The starting design is an antibody Fv, with a heavy and a light chain, modelled against a putative phage metallopeptidase domain-containing protein from Archaea.

Target sequence: MNVEKAPDIQILLDRLLAAFEFAGEMQHVNTARIIAMRSHDSKARAYARIWNFPDIWQKALDVKTYYIIEVLAHHFDPLNEEEKLKVLIHELMHIPKTFSGALVPHLCFNKRINDKSVNVFYEKFKKAEREMPPASSERTQSIYTPAE

Starting design: VH: QVQLVQSGAEVKKPGSSVKVSCKASGGSISNDIVGWVRQAPGQGLEWVGSVVPKYGETNYARKFQGRVTITADKSSNIAYMELTSLRFEDTAVYYCARVENDYGGYESTPPDYGFDVWGQGTTVTVSS VL: QSALTQPPSASGSPGQSVTISCTGTYNDIGRPGGVSWYQQHAGKVPKLMIFEVSKRPSGVPDRFSGSKSGNTASLTVSGLQAEDEADYYCSSITFLDPIVVFGGGTKLTVL

Numbering runs sequentially along each chain, and residues not marked heavy or light are the target's. Heavy CDR-H3 lies along the stretch from Ala44 to Arg49 and reaches His75 and His94, while heavy Glu57 rests on His106. Light CDR-L1 meets Glu83, and light CDR-L3 covers Lys86, Val87, Asp115 and Val118. Every structure and binding outcome here comes from computation, not experiment.

## Heavy 101 and 107

What happens with aspartate in place of heavy Asn101 and glutamine in place of heavy Glu107? In CDR-H3, the asparagine has no lasting contact, and the glutamate packs against His94.

The variant is predicted to bind better, and both substitutions are kept. Heavy Asp101 lies against Arg45 and hydrogen-bonds to its backbone, while heavy Gln107 only grazes Ala48, Arg49, Glu91 and His106. An acid near Arg45 and a neutral amide near Glu91 may both help.

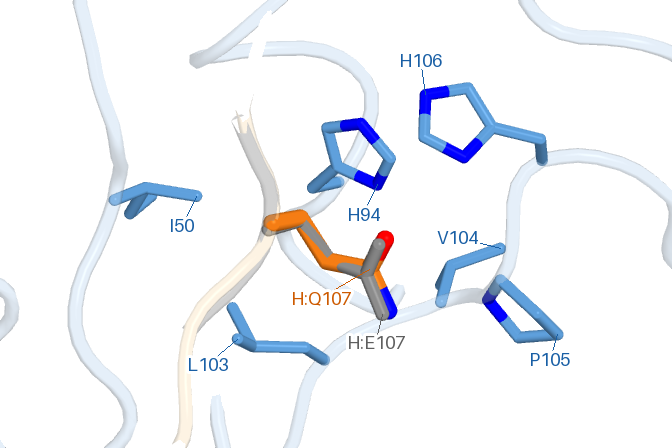
Glutamine in place of heavy Glu107 near His94 and His106, with the old side chain gray, the new one orange and target residues blue. Throughout, dashed lines are the polar contacts of just the one model drawn; the text follows the consensus of the predictions, so the two can differ.

## Light 31

In CDR-L1, light Arg31 packs against Glu83 and forms a salt bridge with it. What does glutamate do in its place?

Predicted affinity falls sharply, so arginine stays. The model cannot place this variant reliably, plausibly because an attractive charge pair has become a repulsive one.

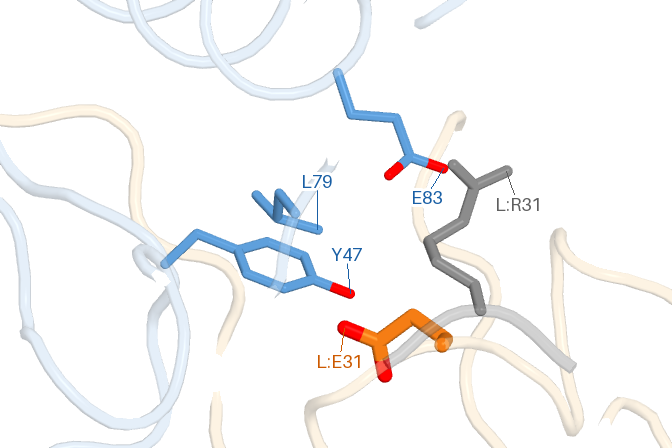
Glutamate in place of light Arg31, overlaid on the earlier pose near Tyr47, Leu79 and Glu83.

## Heavy 109 and 111

Heavy Thr109 now hydrogen-bonds to the Ala48 backbone and touches His90, while heavy Pro111 rests on Arg45, Ala46, Tyr47 and His75. How does the loop fare with proline in place of Thr109 and glycine in place of Pro111?

The pair brings a predicted gain and is carried forward. Heavy Pro109 keeps the His90 contact, and heavy Gly111 forms a backbone-to-backbone hydrogen bond with Arg45. Heavy Gln107 gains hydrogen bonds to Arg49 and His106, and heavy Glu100 a salt bridge to Lys43, though heavy Asp102 leaves Ala44. Moving the rigid proline may let the loop settle better, but neither substitution is tested alone.

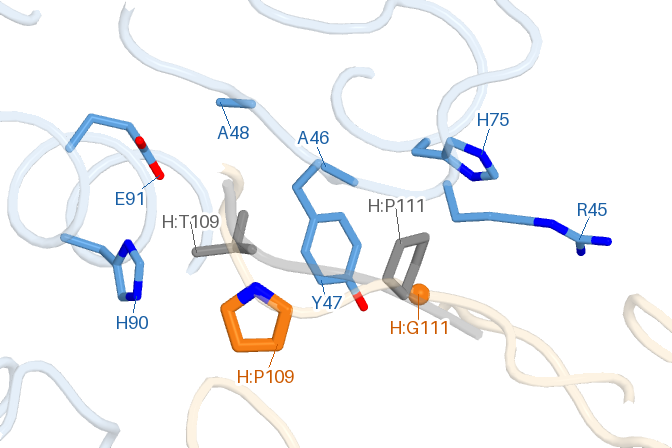
Proline in place of heavy Thr109 and glycine in place of heavy Pro111, near Arg45, Tyr47 and His90.

## Heavy 109 and light 97

What about glutamate in place of heavy Pro109, which packs on His90, and glycine in place of light Asp97, which sits near the like-charged Asp115?

This variant is predicted to bind far worse and is dropped. No dependable pose emerges. Losing proline's rigidity may outweigh any relief of charge repulsion.

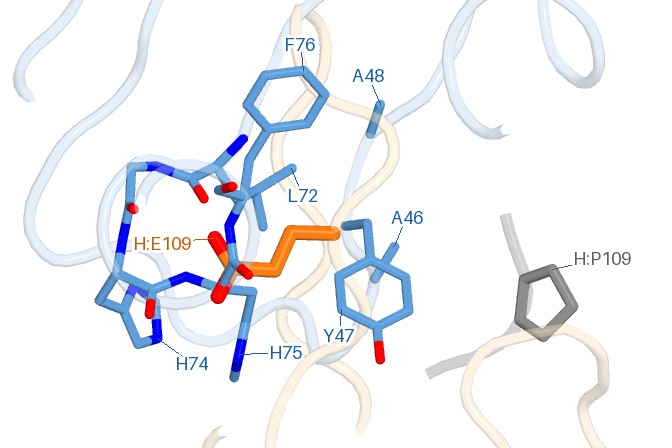
Glutamate in place of heavy Pro109, overlaid on the earlier pose near Tyr47, His74 and His75.

## Light 52 and 97

Light Glu52, in CDR-L2, now forms a salt bridge with Arg45, and light Asp97 still neighbors Asp115. What follows from methionine in place of Glu52 and tyrosine in place of Asp97?

A large predicted loss follows, and neither is kept. The pose is uncertain, but methionine cannot pair with arginine's charge, and tyrosine may be too bulky.

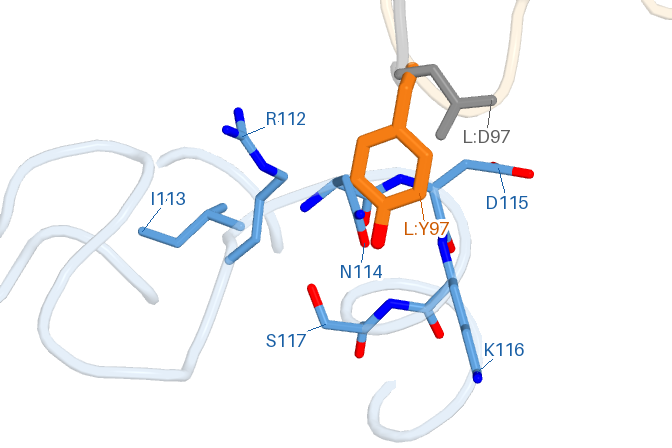
Tyrosine in place of light Asp97, overlaid on the earlier pose near Asn114 and Asp115.

## Heavy 108 and 109

Heavy Ser108 hydrogen-bonds to the backbone of Tyr47 and Ala48 and, through its own backbone, to Glu91; heavy Pro109 sits against His90. What is the effect of arginine in place of the serine and tyrosine in place of the proline?

Predicted affinity drops steeply, leaving the best design so far unchanged. The variant finds no convincing position, perhaps because large side chains cannot fit where the loop runs so close to the target.

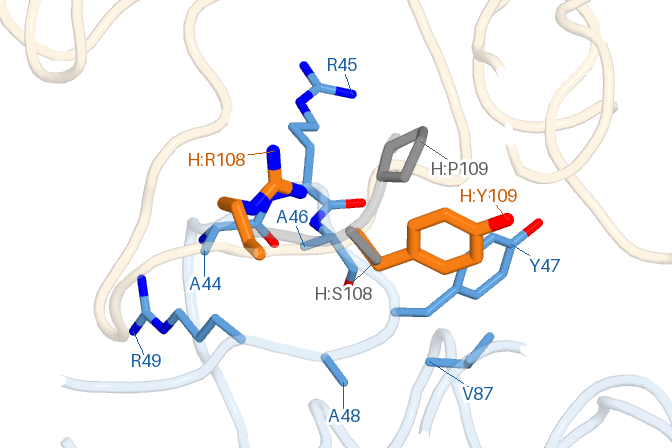
Arginine in place of heavy Ser108 and tyrosine in place of heavy Pro109, overlaid on the earlier pose near Tyr47, Ala48 and Val87.

## Heavy 114

Heavy Gly114, late in CDR-H3, just brushes Arg45. What does alanine do in its place?

It is predicted to bind better, and alanine joins the best design so far. The contacts do not explain this: heavy Ala114 has no consistent partner, heavy Glu100 loses its salt bridge to Lys43, and heavy Asp101 loses contact with Ala44. Alanine may steady the loop by restricting its backbone.

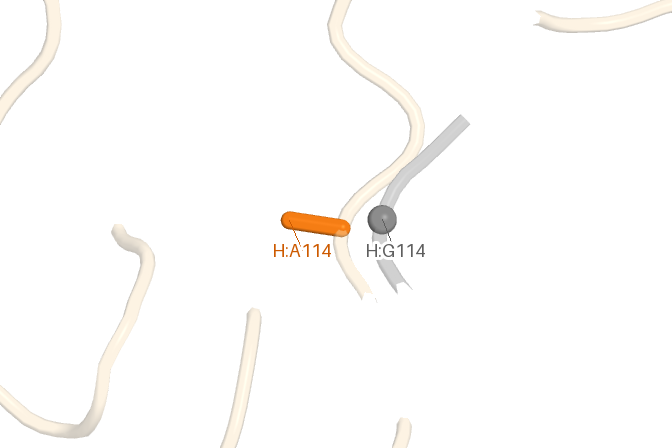
Alanine in place of heavy Gly114, with no target residue close enough to draw.

## Light 31 and 97

Light Arg31 pairs with Glu83, whereas light Asp97 faces the like charge of Asp115. How does the design respond to valine in place of Arg31 and serine in place of Asp97?

Predicted affinity falls, and both are set aside. Light Val31 still touches Glu83 without a salt bridge, and light Ser97 skims Asp115. Light Pro32 and light Leu96 gain contacts, but heavy Gln107 loses its hydrogen bond to Arg49. The missing positive charge is a likely cause, consistent with the glutamate variant at light 31.

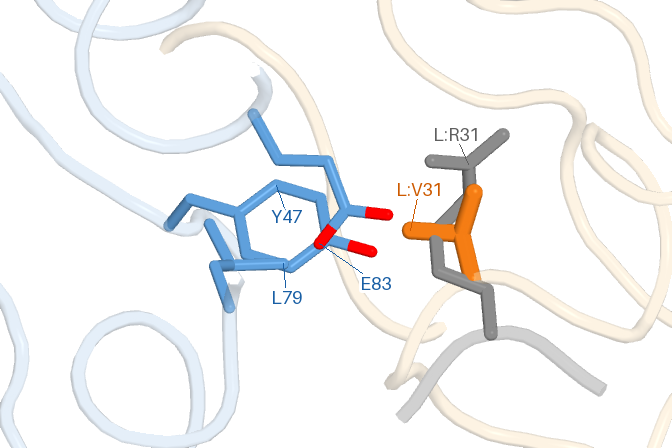
Valine in place of light Arg31, near Tyr47, Leu79 and Glu83.

## Heavy 107

Heavy Gln107 packs against Ala46 and Arg49, hydrogen-bonds to Arg49, and bonds to His106 through its backbone. What if glutamate returns in its place?

The predicted loss is large, so glutamine remains. Heavy Glu107 keeps the packing and the His106 bond but loses the Arg49 hydrogen bond, and light Glu52 loses its salt bridge to Arg45. A nearby arginine might seem to invite an acid, but Glu91 is also close and may repel it. This lone substitution suggests that glutamine contributed to the first variant's predicted gain.

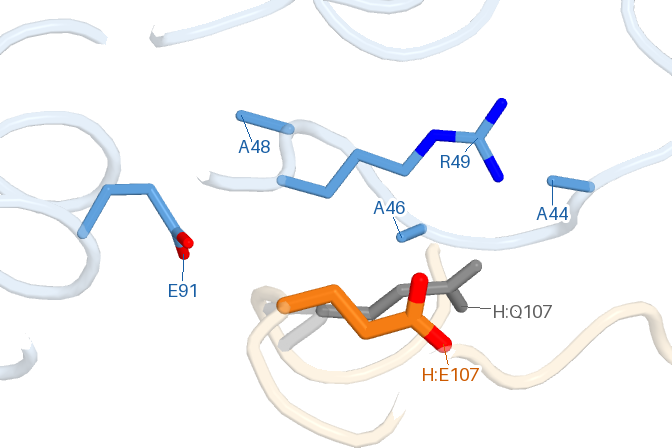
Glutamate in place of heavy Gln107, near Ala46, Arg49 and Glu91.

## Heavy 108 and 109 again

Heavy Ser108 bonds to Tyr47, Ala48 and Glu91, and heavy Pro109 leans on His90. How do asparagine in place of Ser108 and phenylalanine in place of Pro109 compare?

They are predicted to bind much worse and are discarded. Heavy Phe109 retains His90 and bonds backbone-to-backbone with Tyr47, but heavy Asn108 makes only glancing contacts, and heavy Gln107 loses its His106 bond. Serine's small hydroxyl seems hard to replace, though proline's removal may also matter.

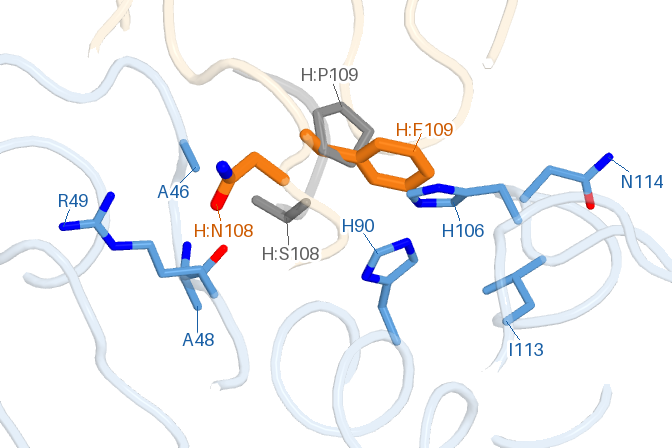
Asparagine in place of heavy Ser108 and phenylalanine in place of heavy Pro109, near Ala48, Arg49 and His90.

## Heavy 101 and 103

Heavy Asp101 packs on Arg45 and bonds to its backbone, while heavy Tyr103 lightly touches Arg49 and His106. What comes of glutamate in place of Asp101 and methionine in place of Tyr103?

The variant is predicted to bind worse and is not retained. Heavy Glu101 hardly reaches Arg45, and heavy Met103 has no stable contact. The heavy Gln107 hydrogen bond to Arg49 and the light Glu52 salt bridge also disappear. With charge unchanged, aspartate's shorter reach may be what suits this spot.

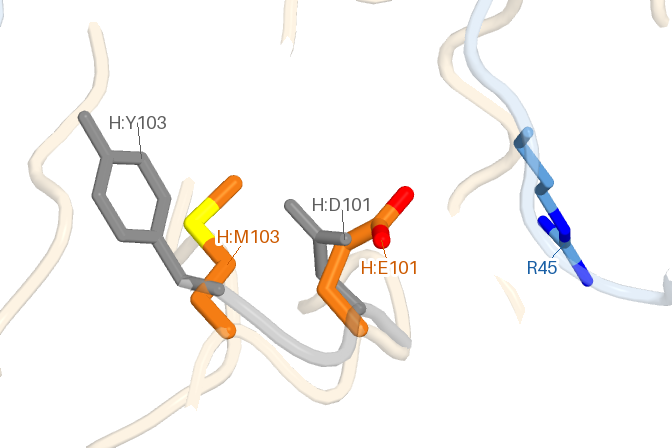
Glutamate in place of heavy Asp101 and methionine in place of heavy Tyr103 near Arg45, with the earlier binder overlaid on the new pose.

## Heavy 111 and light 96

Heavy Gly111 bonds backbone-to-backbone with Arg45; light Leu96 does so with Asp115 and packs against Lys86, Asp115 and Val118. What happens with lysine in place of Gly111 and tryptophan in place of Leu96?

Predicted affinity falls a long way, and neither goes forward. Without a trustworthy pose, the cause is a guess: lysine may repel Arg45, or tryptophan may overfill leucine's niche.

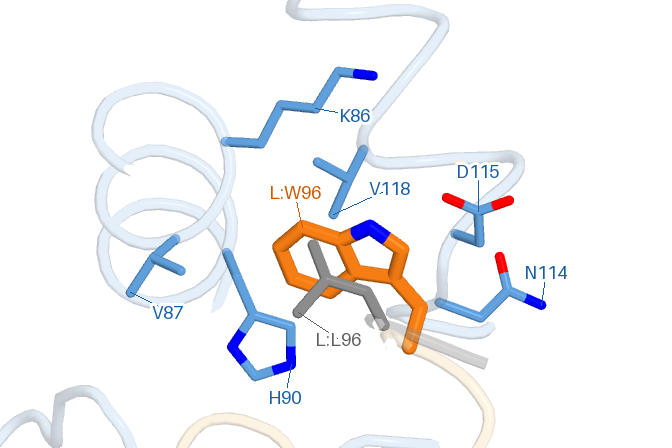
Tryptophan in place of light Leu96, near Lys86, Asp115 and Val118.

## Heavy 108 and light 26

Heavy Ser108 bonds to Tyr47, Ala48 and Glu91, and light Tyr26 packs against Glu83 and hydrogen-bonds to it. What about arginine in place of Ser108 with leucine in place of Tyr26?

The result is a steep predicted loss, and the originals stay. The binder's placement is unresolved. Arginine may crowd the target's backbone, and leucine has no hydroxyl to offer Glu83.

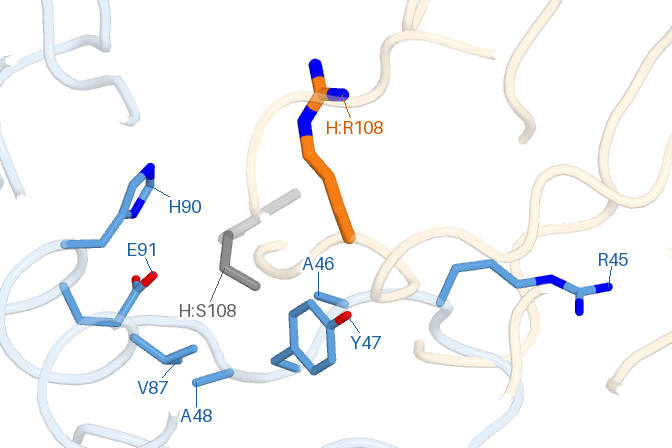
Arginine in place of heavy Ser108, overlaid on the earlier pose near Tyr47, Ala48 and Glu91.

## Heavy 102 and 106

Heavy Asp102 touches Lys43 and bonds to Arg49 through its backbone. Heavy Tyr106 pairs its backbone with Ile50 and packs against His94, Leu103 and Pro105. What do tyrosine in place of Asp102 and phenylalanine in place of Tyr106 do?

Together they are predicted to bind far worse and are left behind. No reliable pose shows why, but losing either the acid beside Lys43 or the tyrosine hydroxyl could matter.

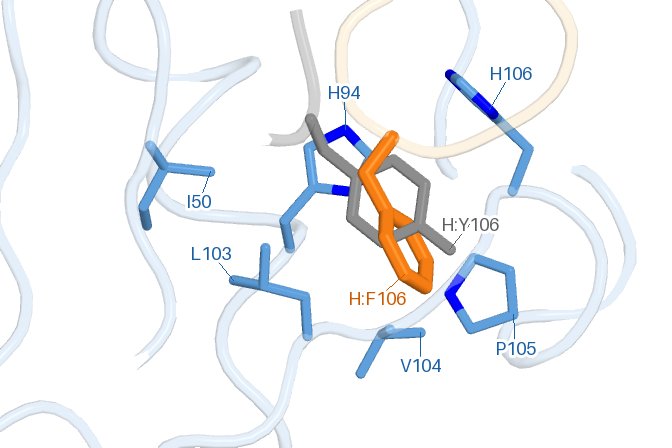
Phenylalanine in place of heavy Tyr106, near Ile50, His94, Leu103 and Pro105.

## Heavy 57 and 105

Heavy Glu57, in CDR-H2, packs against His106 and hydrogen-bonds to it, while heavy Gly105 grazes Ile50 and Trp51. What results from leucine in place of Glu57 and valine in place of Gly105?

Predicted affinity falls sharply, and neither is adopted. The pose is again unclear. Leucine cannot make glutamate's hydrogen bond, and valine may hinder a turn that glycine allows.

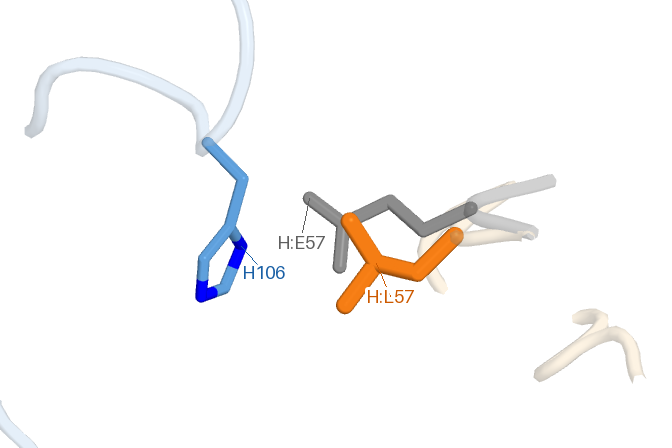
Leucine in place of heavy Glu57, overlaid on the earlier pose near His106.

## What the predictions favor

The best design overall carries heavy Asp101, Gln107, Pro109, Gly111 and Ala114, with the light chain unchanged. It is predicted to bind far better than the start, and its modelled interface is moderately confident.

Final design: VH: QVQLVQSGAEVKKPGSSVKVSCKASGGSISNDIVGWVRQAPGQGLEWVGSVVPKYGETNYARKFQGRVTITADKSSNIAYMELTSLRFEDTAVYYCARVEDDYGGYQSPPGDYAFDVWGQGTTVTVSS VL: QSALTQPPSASGSPGQSVTISCTGTYNDIGRPGGVSWYQQHAGKVPKLMIFEVSKRPSGVPDRFSGSKSGNTASLTVSGLQAEDEADYYCSSITFLDPIVVFGGGTKLTVL

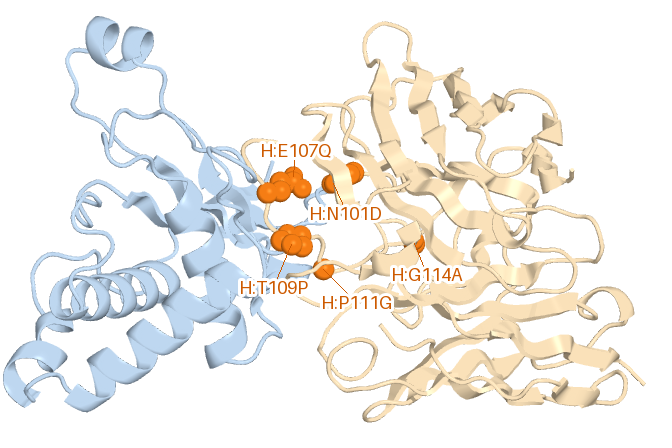
The final complex, with the target pale blue, the binder pale orange and side chains that differ from the start as orange spheres.

The predictions favor a CDR-H3 that hydrogen-bonds closely along the target's backbone from Arg45 to Ile50. That means tyrosine at heavy 106, neutral glutamine at 107, small serine at 108, proline at 109 and glycine at 111, with alanine at 114 perhaps supporting the loop. Arg45 is met by acids at heavy 101, heavy 112 and light 52, and His106 by heavy Glu57. Glu83 favors a positive charge at light 31 and a hydrogen-bond donor at light 26, while light Phe95 and Leu96 supply hydrophobic packing around Lys86, Val87 and Val118.

The clearest things to avoid are acids at heavy 107 and light 31, each tested alone. Paired substitutions also argue, less directly, against bulk at heavy 108, 109 and 111 or light 96, and against trading polar contacts for hydrophobic side chains.